Designing a minibinder against a fungal ubiquinone biosynthesis protein

A serine on one helix of the target, small and polar, lies against both a phenylalanine and a leucine of the starting binder. What belongs in such a place? The target is a ubiquinone biosynthesis protein from fungi, and the binder is a helical miniprotein of 75 residues.

Target sequence: MNQRQIHQISVLRLSNSSVDHRSKLRSYKTLTLPKSTSTSIMTTSSTDINNSSPPPQPFNMSTRLLLRRPLRLTPQFRPYHSPTDPPNEHYTRQESAILTSALRHVPSEGFSSAALRSGLREQGYTDAASALFPAGVFELVRFHLRRERGELYSRVTFPESAGALSEKEVGARVRSLLLARLRGNVDAGVVHRWSEALGWMSLAGSVPGSLKELGLLADEILFLAGDVTVDGGWYTKRAGLSTVYAAAEVFQSQDQSTDFRDTEQFLDRRLEETRTLGGAASNFGEWASFQGISAVNLARSWGMRI

Starting binder: DEVDEVVDEIFEAIKEGNPGEGFKLLLKFIPKYVDDSPEGKEKIYKLLERLIKEAIEINNESLASLFIFFKIAFV

Backbone model:
């Protein structure tokens, strides 16, 4: 089982018992069951848009070798989640217990060293054990992001479809998943502290990890929604979804409306802009193809894969 | 003007070794103007262009990339 099981522990604090939805995650791997062989998805039938970016240019060569098997089985599993990904993103059981305890202190103490120390002490450690977390408070922020991503599947249930979903149906599922993810911040009591989290995510050493977590969230949402895009539109949808969610999350942090209704309306406006203009794809294309010194410098800075 | 003052405060905080404080200022400013009005978008656009320029001038590529991402997300 993968990192998502660790996230279940985080939500329940002491219990890996939420593993029942992990068996869905095992089925997620085994969703690649024999159906992959004959689905029109393997023929890229949903990819008549050849003028989009090339199919997920695999950021590693082994993805191309795996494409024949995974594409036949699981168009929803794609290279960014391939079996070749290193498992070094897991928090140990010990680390997860500490960070879970620390998150309970965030509503009152903020995303801060104080909250992290409170979590350490609650788990029976001295402050010296902060060495387990070399990125400091950013580890706490990242743990929250990973936990909420890992639990997203349990927040929304969609009926099984006998056939391919329409783009409208996928879009409606994406909307539900975005709202569910935003609800995760509310349920964790961290919305009013979110500017602190964004501050930690924006530090130079933390920026690549922050962008990676956002991209992984977009991947998970598209997967859970049943998006089967396997061509260059995949990068475009990821980029657009990441932009919409990040904007909605920032808006949520300042939203004082009842039950965050203004955030929901904001999200709907951003989603409509993406659909009407194709604009999220275009805006990300502009960013990715940004010319000049700053674009060159950004590409060098991101020589790390995003 | 208001944009120039906020940019100066943000980079003063960054130069003093408090980048988190600079980002708190940024995150309070952007939502105030994200009402999709032409005037609000213009303010956000000017702010982010100034921030990108300043980040490039101090040769901070990570900061510049974040400000570009915010520009894409909010403009």
């Amino acid at each position: 089982m993968n990192q998502r099981q660790i996230h279940q522990i985080s939500v329940l604090r002491l219990s890996n018992s939420s593993v029942d939805h992990r068996s869905k995650l095992r089925s997620y791997k085994t969703l690649t069951l024999p159906k992959s062989t004959s689905t029109s998805i393997m023929t890229t039938s949903s990819t008549d848009i050849n003028n989009s970016s090339p199919p997920p240019q695999p950021f590693n060569m082994s993805t191309r070798l795996l494409l024949r098997r995974p594409l036949r089985l699981t168009p929803q599993f794609r290279p960014y989640h391939s079996p070749t990904d290193p498992p070094n993103e897991h928090y140990t059981r010990q680390e997860s217990a500490i960070l879970t305890s620390a998150l309970r202190h965030v509503p009152s103490e903020g995303f801060s060293s104080a909250a992290l120390r409170s979590g350490l002490r609650e788990q029976g450690y001295t402050d010296a054990a902060s060495a387990l977390f070399p990125a400091g408070v950013f580890e706490l922020v990242r743990f929250h992001l990973r936990r909420e991503r890992g639990e997203l599947y349990s927040r929304v249930t969609f009926p099984e479809s006998a056939g391919a979903l329409s783009e409208k149906e996928v879009g409606a599922r994406v909307r539900s998943l975005l709202l569910a993810r935003l609800r995760g911040n509310v349920d964790a009591g961290v919305v009013h502290r979110w500017s602190e989290a964004l501050g930690w995510m924006s530090l130079a050493g933390s920026v690549p990890g922050s962008l990676k977590e956002l991209g992984l969230l977009a991947d998970e949402i598209l997967f859970l929604a049943g998006d089967v895009t396997v061509d260059g539109g995949w990068y475009t949808k990821r980029a657009g979804l990441s932009t919409v969610y990040a904007a909605a999350e920032v808006f949520q942090s300042q939203d004082q409306s009842t039950d965050f209704r203004d955030t929901e309306q904001f999200l709907d406006r951003r989603l409509e802009e993406t659909r009407t203009l194709g604009g999220a794809a275009s805006n990300f294309g502009e960013w990715a193809s940004f010319q000049g010194i700053s674009a060159v410098n950004l590409a060098r800075s991101w020589g790390m894969r995003i | 003007d208001e944009v120039d003052e906020v940019v100066d405060e943000i980079f003063e905080a960054i130069k003093e070794g408090n980048p988190g404080e600079g980002f708190k200022l940024l995150l309070k400013f952007i939502p105030k103007y994200v009402d999709d009005s032409p005037e609000g978008k213009e303010k956000i656009y000017k702010l982010l262009e100034r921030l990108i320029k300043e980040a490039i001038e101090i040769n901070n590529e990570s900061l510049a990339s974040l400000f570009i991402f915010f520009k894409i997300a909010f403009v």

Every structure and every effect on binding here is a computer model's judgment, with nothing measured. Each step edits the incumbent, the best design so far.

1. What does Leu66Met do in the binder's helix 4? Prediction: computed binding goes up sharply, and the variant becomes the incumbent. Leucine rests against target Ser202; methionine keeps that contact and also reaches Val207. The binder shifts, and its Ser62 gains a hydrogen bond to the Ser202 backbone. A longer, flexible nonpolar chain probably fits this patch better.

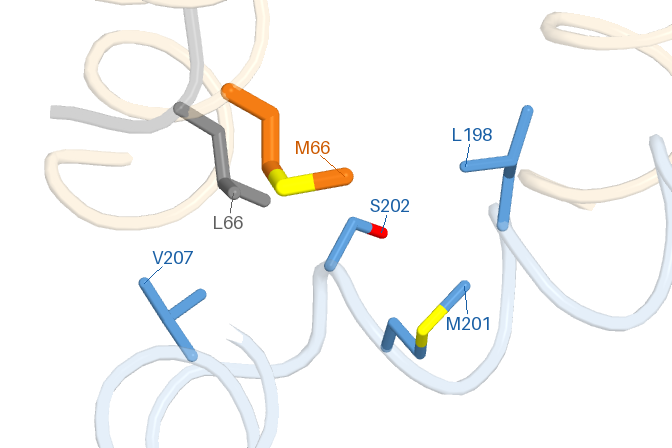
Leu66Met near target Ser202 and Val207, with the old side chain gray, the new one orange and target residues blue. Each close-up shows one of several predicted models, with close polar atoms joined by dashes; the discussion ignores those that don't recur across predictions.

2. How does a charge fare there, with Met66Glu? Prediction: it ranks far worse, so methionine stays. The variant cannot be placed reliably on the target, leaving no contacts to interpret. Burying a carboxylate beside target Val207 would plausibly be costly.

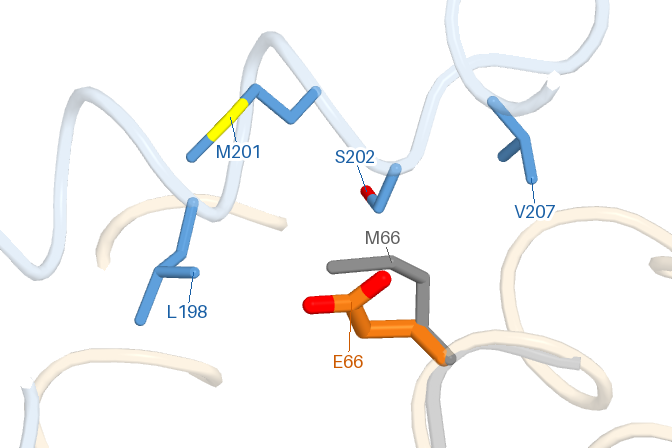
Met66Glu, laid onto the earlier design's pose, near target Ser202 and Val207.

3. What about the neutral Met66Gln? Prediction: this is expected to be a far weaker binder. Glutamine touches target Ser202 and hydrogen bonds to the Met201 backbone, but loses Val207. Since it is about as long as methionine, the position seems to need nonpolar character as well as reach.

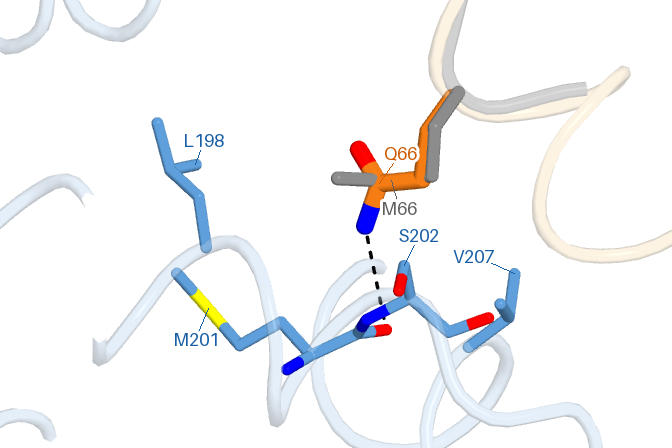
Met66Gln near target Met201, Ser202 and Val207.

4. What happens when Lys24His and Leu27Ile in helix 2 join Ser65Met in helix 4? Prediction: the design is far superior by the score, and all three edits are carried forward. Positions 24 and 27 keep their partners. Ser65 only grazes target Val296, whereas Met65 lies against Val207 and Ala295. As the binder moves, its Asp35 gains a salt bridge to target Arg270. The added nonpolar contact may help, but no edit is tested alone.

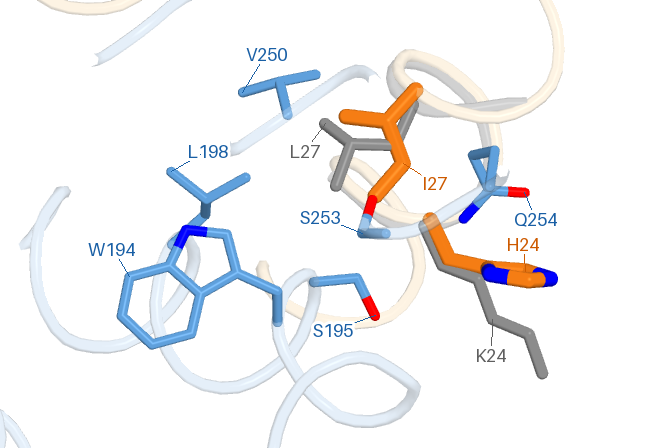
Leu27Ile and Lys24His near target Ser195, Leu198, Val250 and Gln254.

5. Where do Lys28Met in helix 2, with Glu61Lys and Lys71Arg in helix 4, take us? Prediction: computed binding goes down steeply. Position 61 trades target Val296 for Trp302, while the other two remain marginal. Elsewhere, binder Phe23 loses target Ser195, and binder Lys41 approaches the similarly charged Arg270. The rearrangement may be responsible, but the edits cannot be separated.

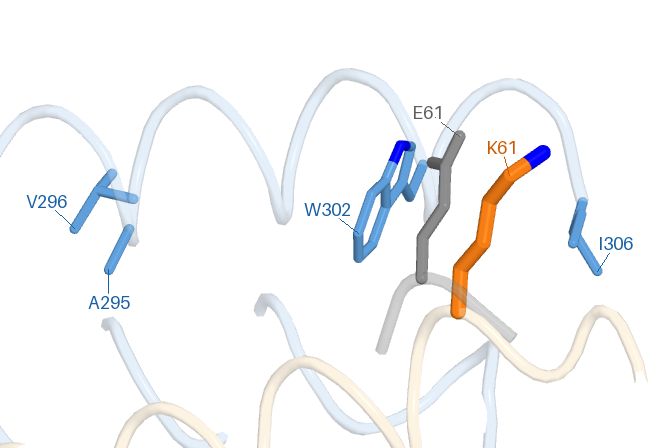
Glu61Lys near target Val296 and Trp302.

6. How about Asp35Phe in a loop, plus Met66Gln and Ile68Val in helix 4? Prediction: the trio ranks far worse. No dependable binding geometry emerges. Phenylalanine cannot replace Asp35's salt bridges to target Arg269 and Arg270, but Met66Gln already fares badly alone, so their worth remains unknown.

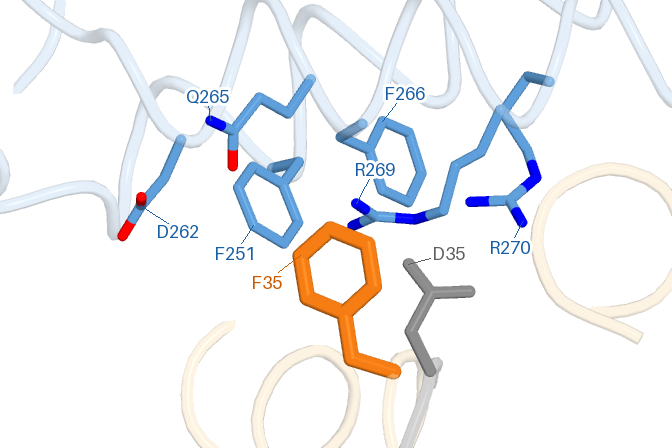
Asp35Phe, laid onto the earlier design's pose, near target Arg269 and Arg270.

7. What follows from Glu49Gln, which removes a charge from helix 3? Prediction: the variant is far inferior by the score. A faint contact with target Trp302 disappears and the binder shifts, separating its Pro31 from target Phe251. So small a local change does not explain so large a drop.

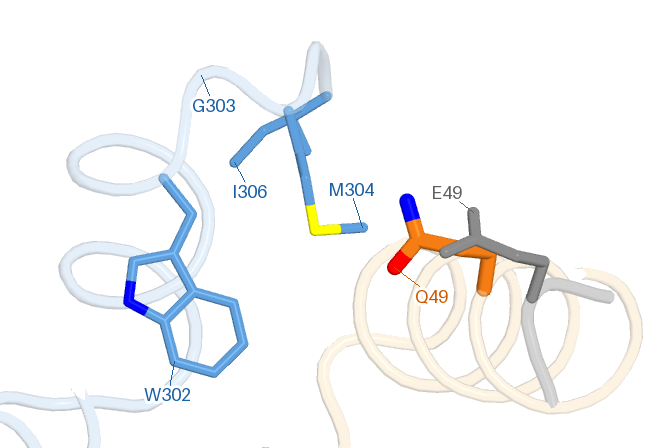
Glu49Gln near target Trp302 and Gly303.

8. What if His24Lys in helix 2 accompanies Ile68Lys and Ala73Leu in helix 4? Prediction: the combination ranks worse. Lys24 sits closer to target Ser195, and Lys68 stays peripheral. Leu73 presses on target Thr243, Ala246 and Ala247, a surface alanine only skims, yet binder Pro31 and Val34 both lose Phe251. Contact gained in one place may cost contact in another.

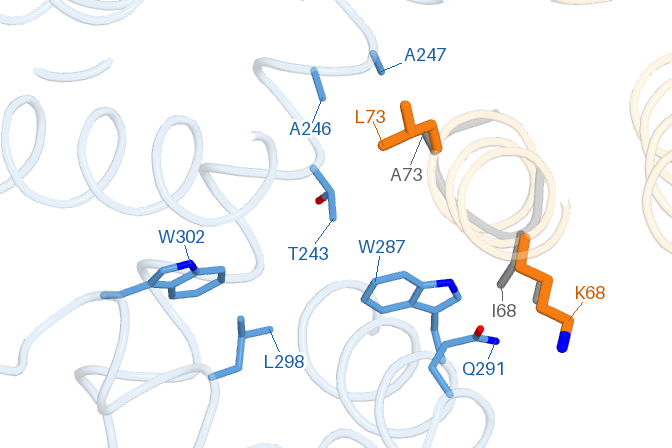
Ala73Leu and Ile68Lys near target Thr243, Ala247, Trp287 and Gln291.

9. How do Phe23Asn in helix 2, Val34Leu in the loop and Tyr45Asn in helix 3 fare together? Prediction: we should expect a much weaker binder. Phe23 spans target Ser195, Leu198, Gly199 and Ser202; asparagine keeps only Ser202, adding a hydrogen bond to its backbone. Position 34 retains its partners, and position 45 has no lasting ones. Losing the broad ring at 23 is a plausible cause, though not an isolated one.

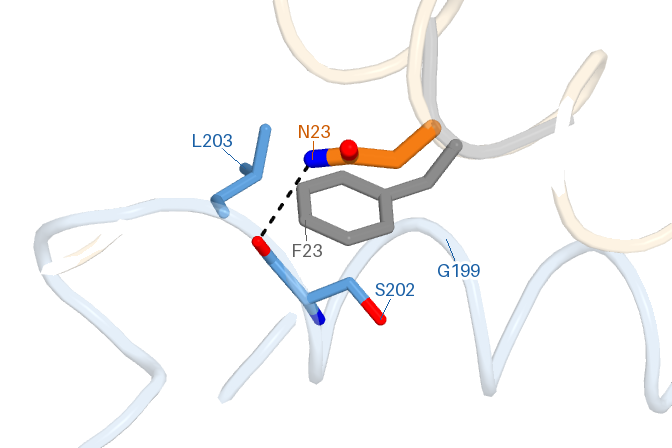
Phe23Asn, with the old binder laid onto the new pose, near target Gly199 and Ser202.

10. What does Gly20Arg bring to helix 2? Prediction: computed binding goes down. Glycine just brushes the target, while arginine lies across its Gly199, Trp200 and Leu203. Despite a new hydrogen bond and salt bridge elsewhere, binder Pro19, Phe23 and Ile27 all give up contacts. The bulk seems to nudge this helix from its seat.

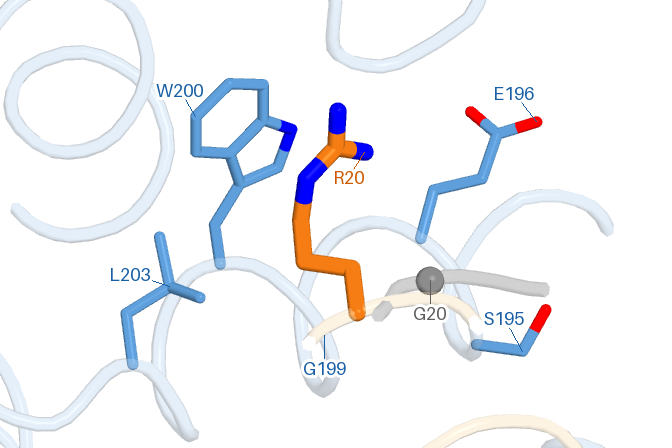
Gly20Arg near target Gly199, Trp200 and Leu203.

11. And a larger ring in helix 3, with Tyr45Trp? Prediction: the design is inferior by the score. Neither ring holds a consistent contact with the target. The binder moves, but the contacts offer no explanation.

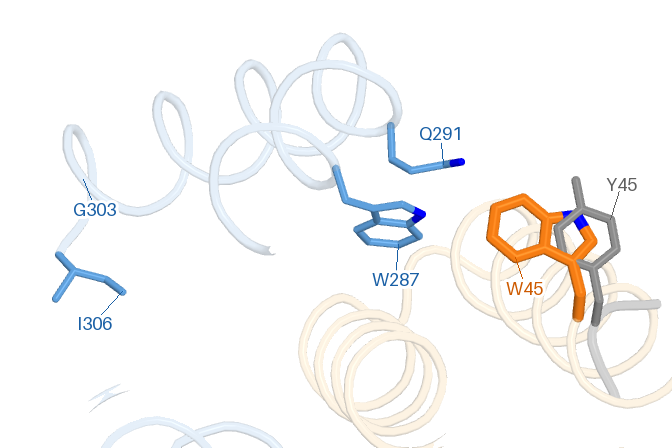
Tyr45Trp with target Trp287 and Gln291.

12. What comes of Ile72Glu in helix 4? Prediction: it ranks far worse than the incumbent. Isoleucine lightly meets target Thr243, whereas glutamate lies against Trp287, and the shifted binder brings its Lys41 near target Arg270. An acid against an aromatic ring, and like charges close together, may both contribute.

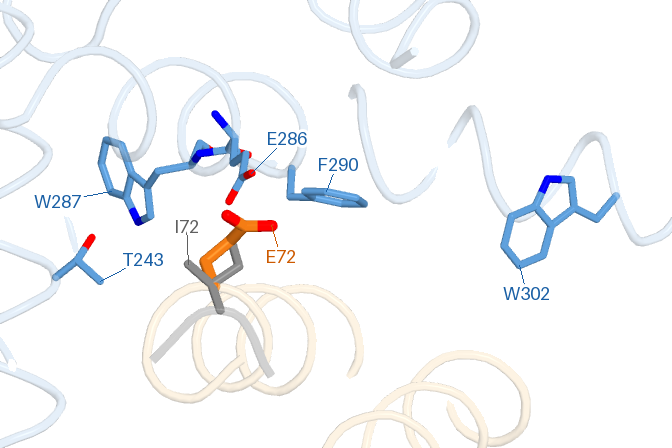
Ile72Glu near target Thr243 and Trp287.

13. How does helix 2 respond to Pro31Val? Prediction: the variant is expected to be a stronger binder and takes over as incumbent. Valine keeps proline's partners, target Phe251 and Gln254. Binder His24 gains a hydrogen bond to Gln254 and binder Glu61 a salt bridge to Arg300, although Ile27 and Phe70 lose target Leu198. Replacing proline frees a backbone amide, which may let the helix settle more comfortably.

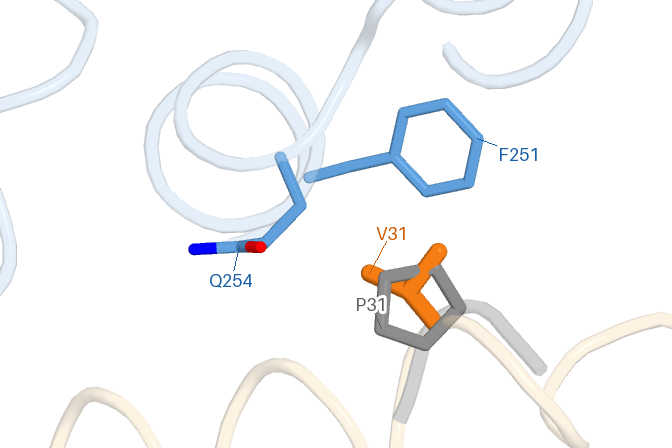
Pro31Val near target Phe251 and Gln254.

14. What is the effect of Ser62Gly in helix 4? Prediction: computed binding is essentially unchanged, and serine stays. Both residues merely skirt the target around Leu203 and Ala204. The bridge from binder Glu61 to Arg300 disappears, suggesting that it is dispensable.

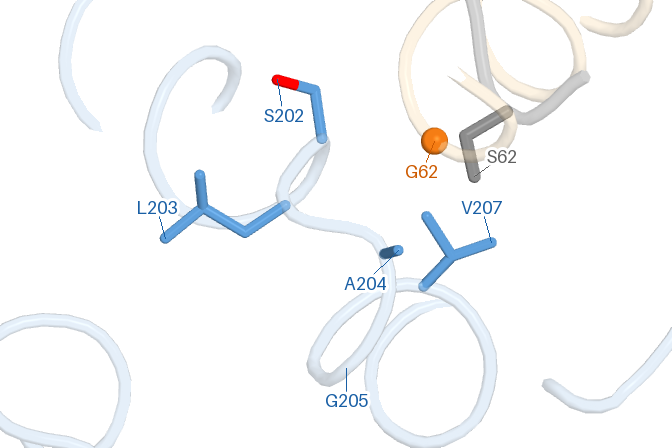
Ser62Gly near target Leu203, Ala204 and Val207.

15. What about Ala73Tyr, farther along that helix? Prediction: it is modelled to bind far worse. Like leucine before it, tyrosine leans on target Thr243, Ala246 and Ala247. The binder shifts, and its Phe69 loses target Leu214. Both variants fit the idea that room here is limited, though only tyrosine is tested alone.

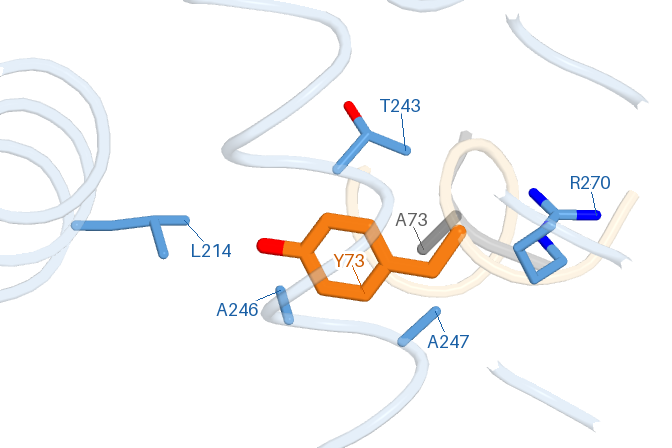
Ala73Tyr near target Leu214, Thr243, Ala246 and Ala247.

16. What does Ile56Val do in helix 3? Prediction: it ranks about level with the incumbent, which is retained. Neither side chain steadily engages the target, so trimming a carbon probably matters little to the interface.

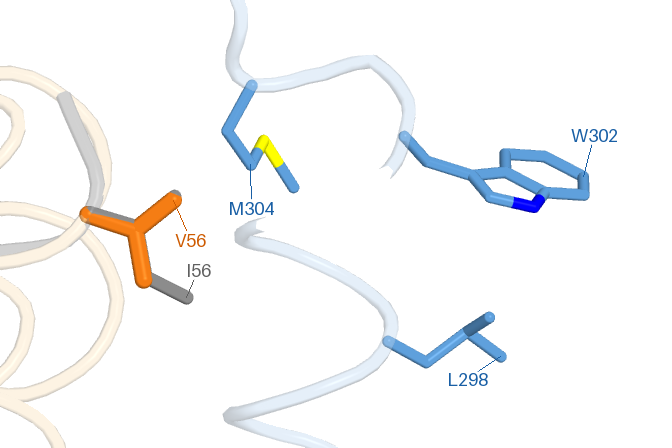
Ile56Val with target Leu298, Trp302 and Met304.

The best design comes from step 13 and carries Lys24His, Leu27Ile, Pro31Val, Ser65Met and Leu66Met. It is predicted to bind far better than the start, with a confidently modelled interface.

Final binder: DEVDEVVDEIFEAIKEGNPGEGFHLLIKFIVKYVDDSPEGKEKIYKLLERLIKEAIEINNESLAMMFIFFKIAFV

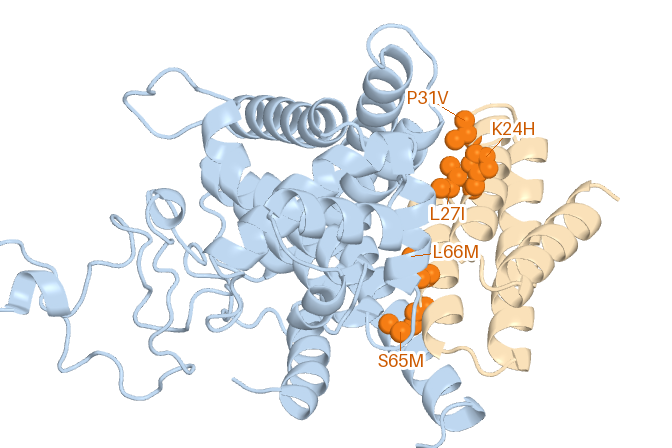
The final complex, with the target pale blue, the binder pale orange and side chains that differ from the start as orange spheres.

So what does this target want? The predictions favor a largely nonpolar face built from binder helices 2 and 4. The clearest preference is methionine at 66, against target Leu198, Met201, Ser202 and Val207. Valine is preferred to proline at 31, beside target Phe251 and Gln254.

Other positions carry the modelled interface without being tested singly. Binder Phe23, Phe69, Phe70 and Phe74 lay aromatic rings on the target's helices, while Ile27, Val34 and Met65 add aliphatic contact. Binder Asp35 offers an acid to target Arg269 and Arg270, and His24 hydrogen bonds to target Gln254.

The predictions disfavor polar side chains at binder position 66, an acid at 72, and bulk at 20 or 73. They also favor keeping Glu49 and Tyr45, despite how little these touch the target. A new contact deserves to be weighed against whatever the rest of the binder gives up for it.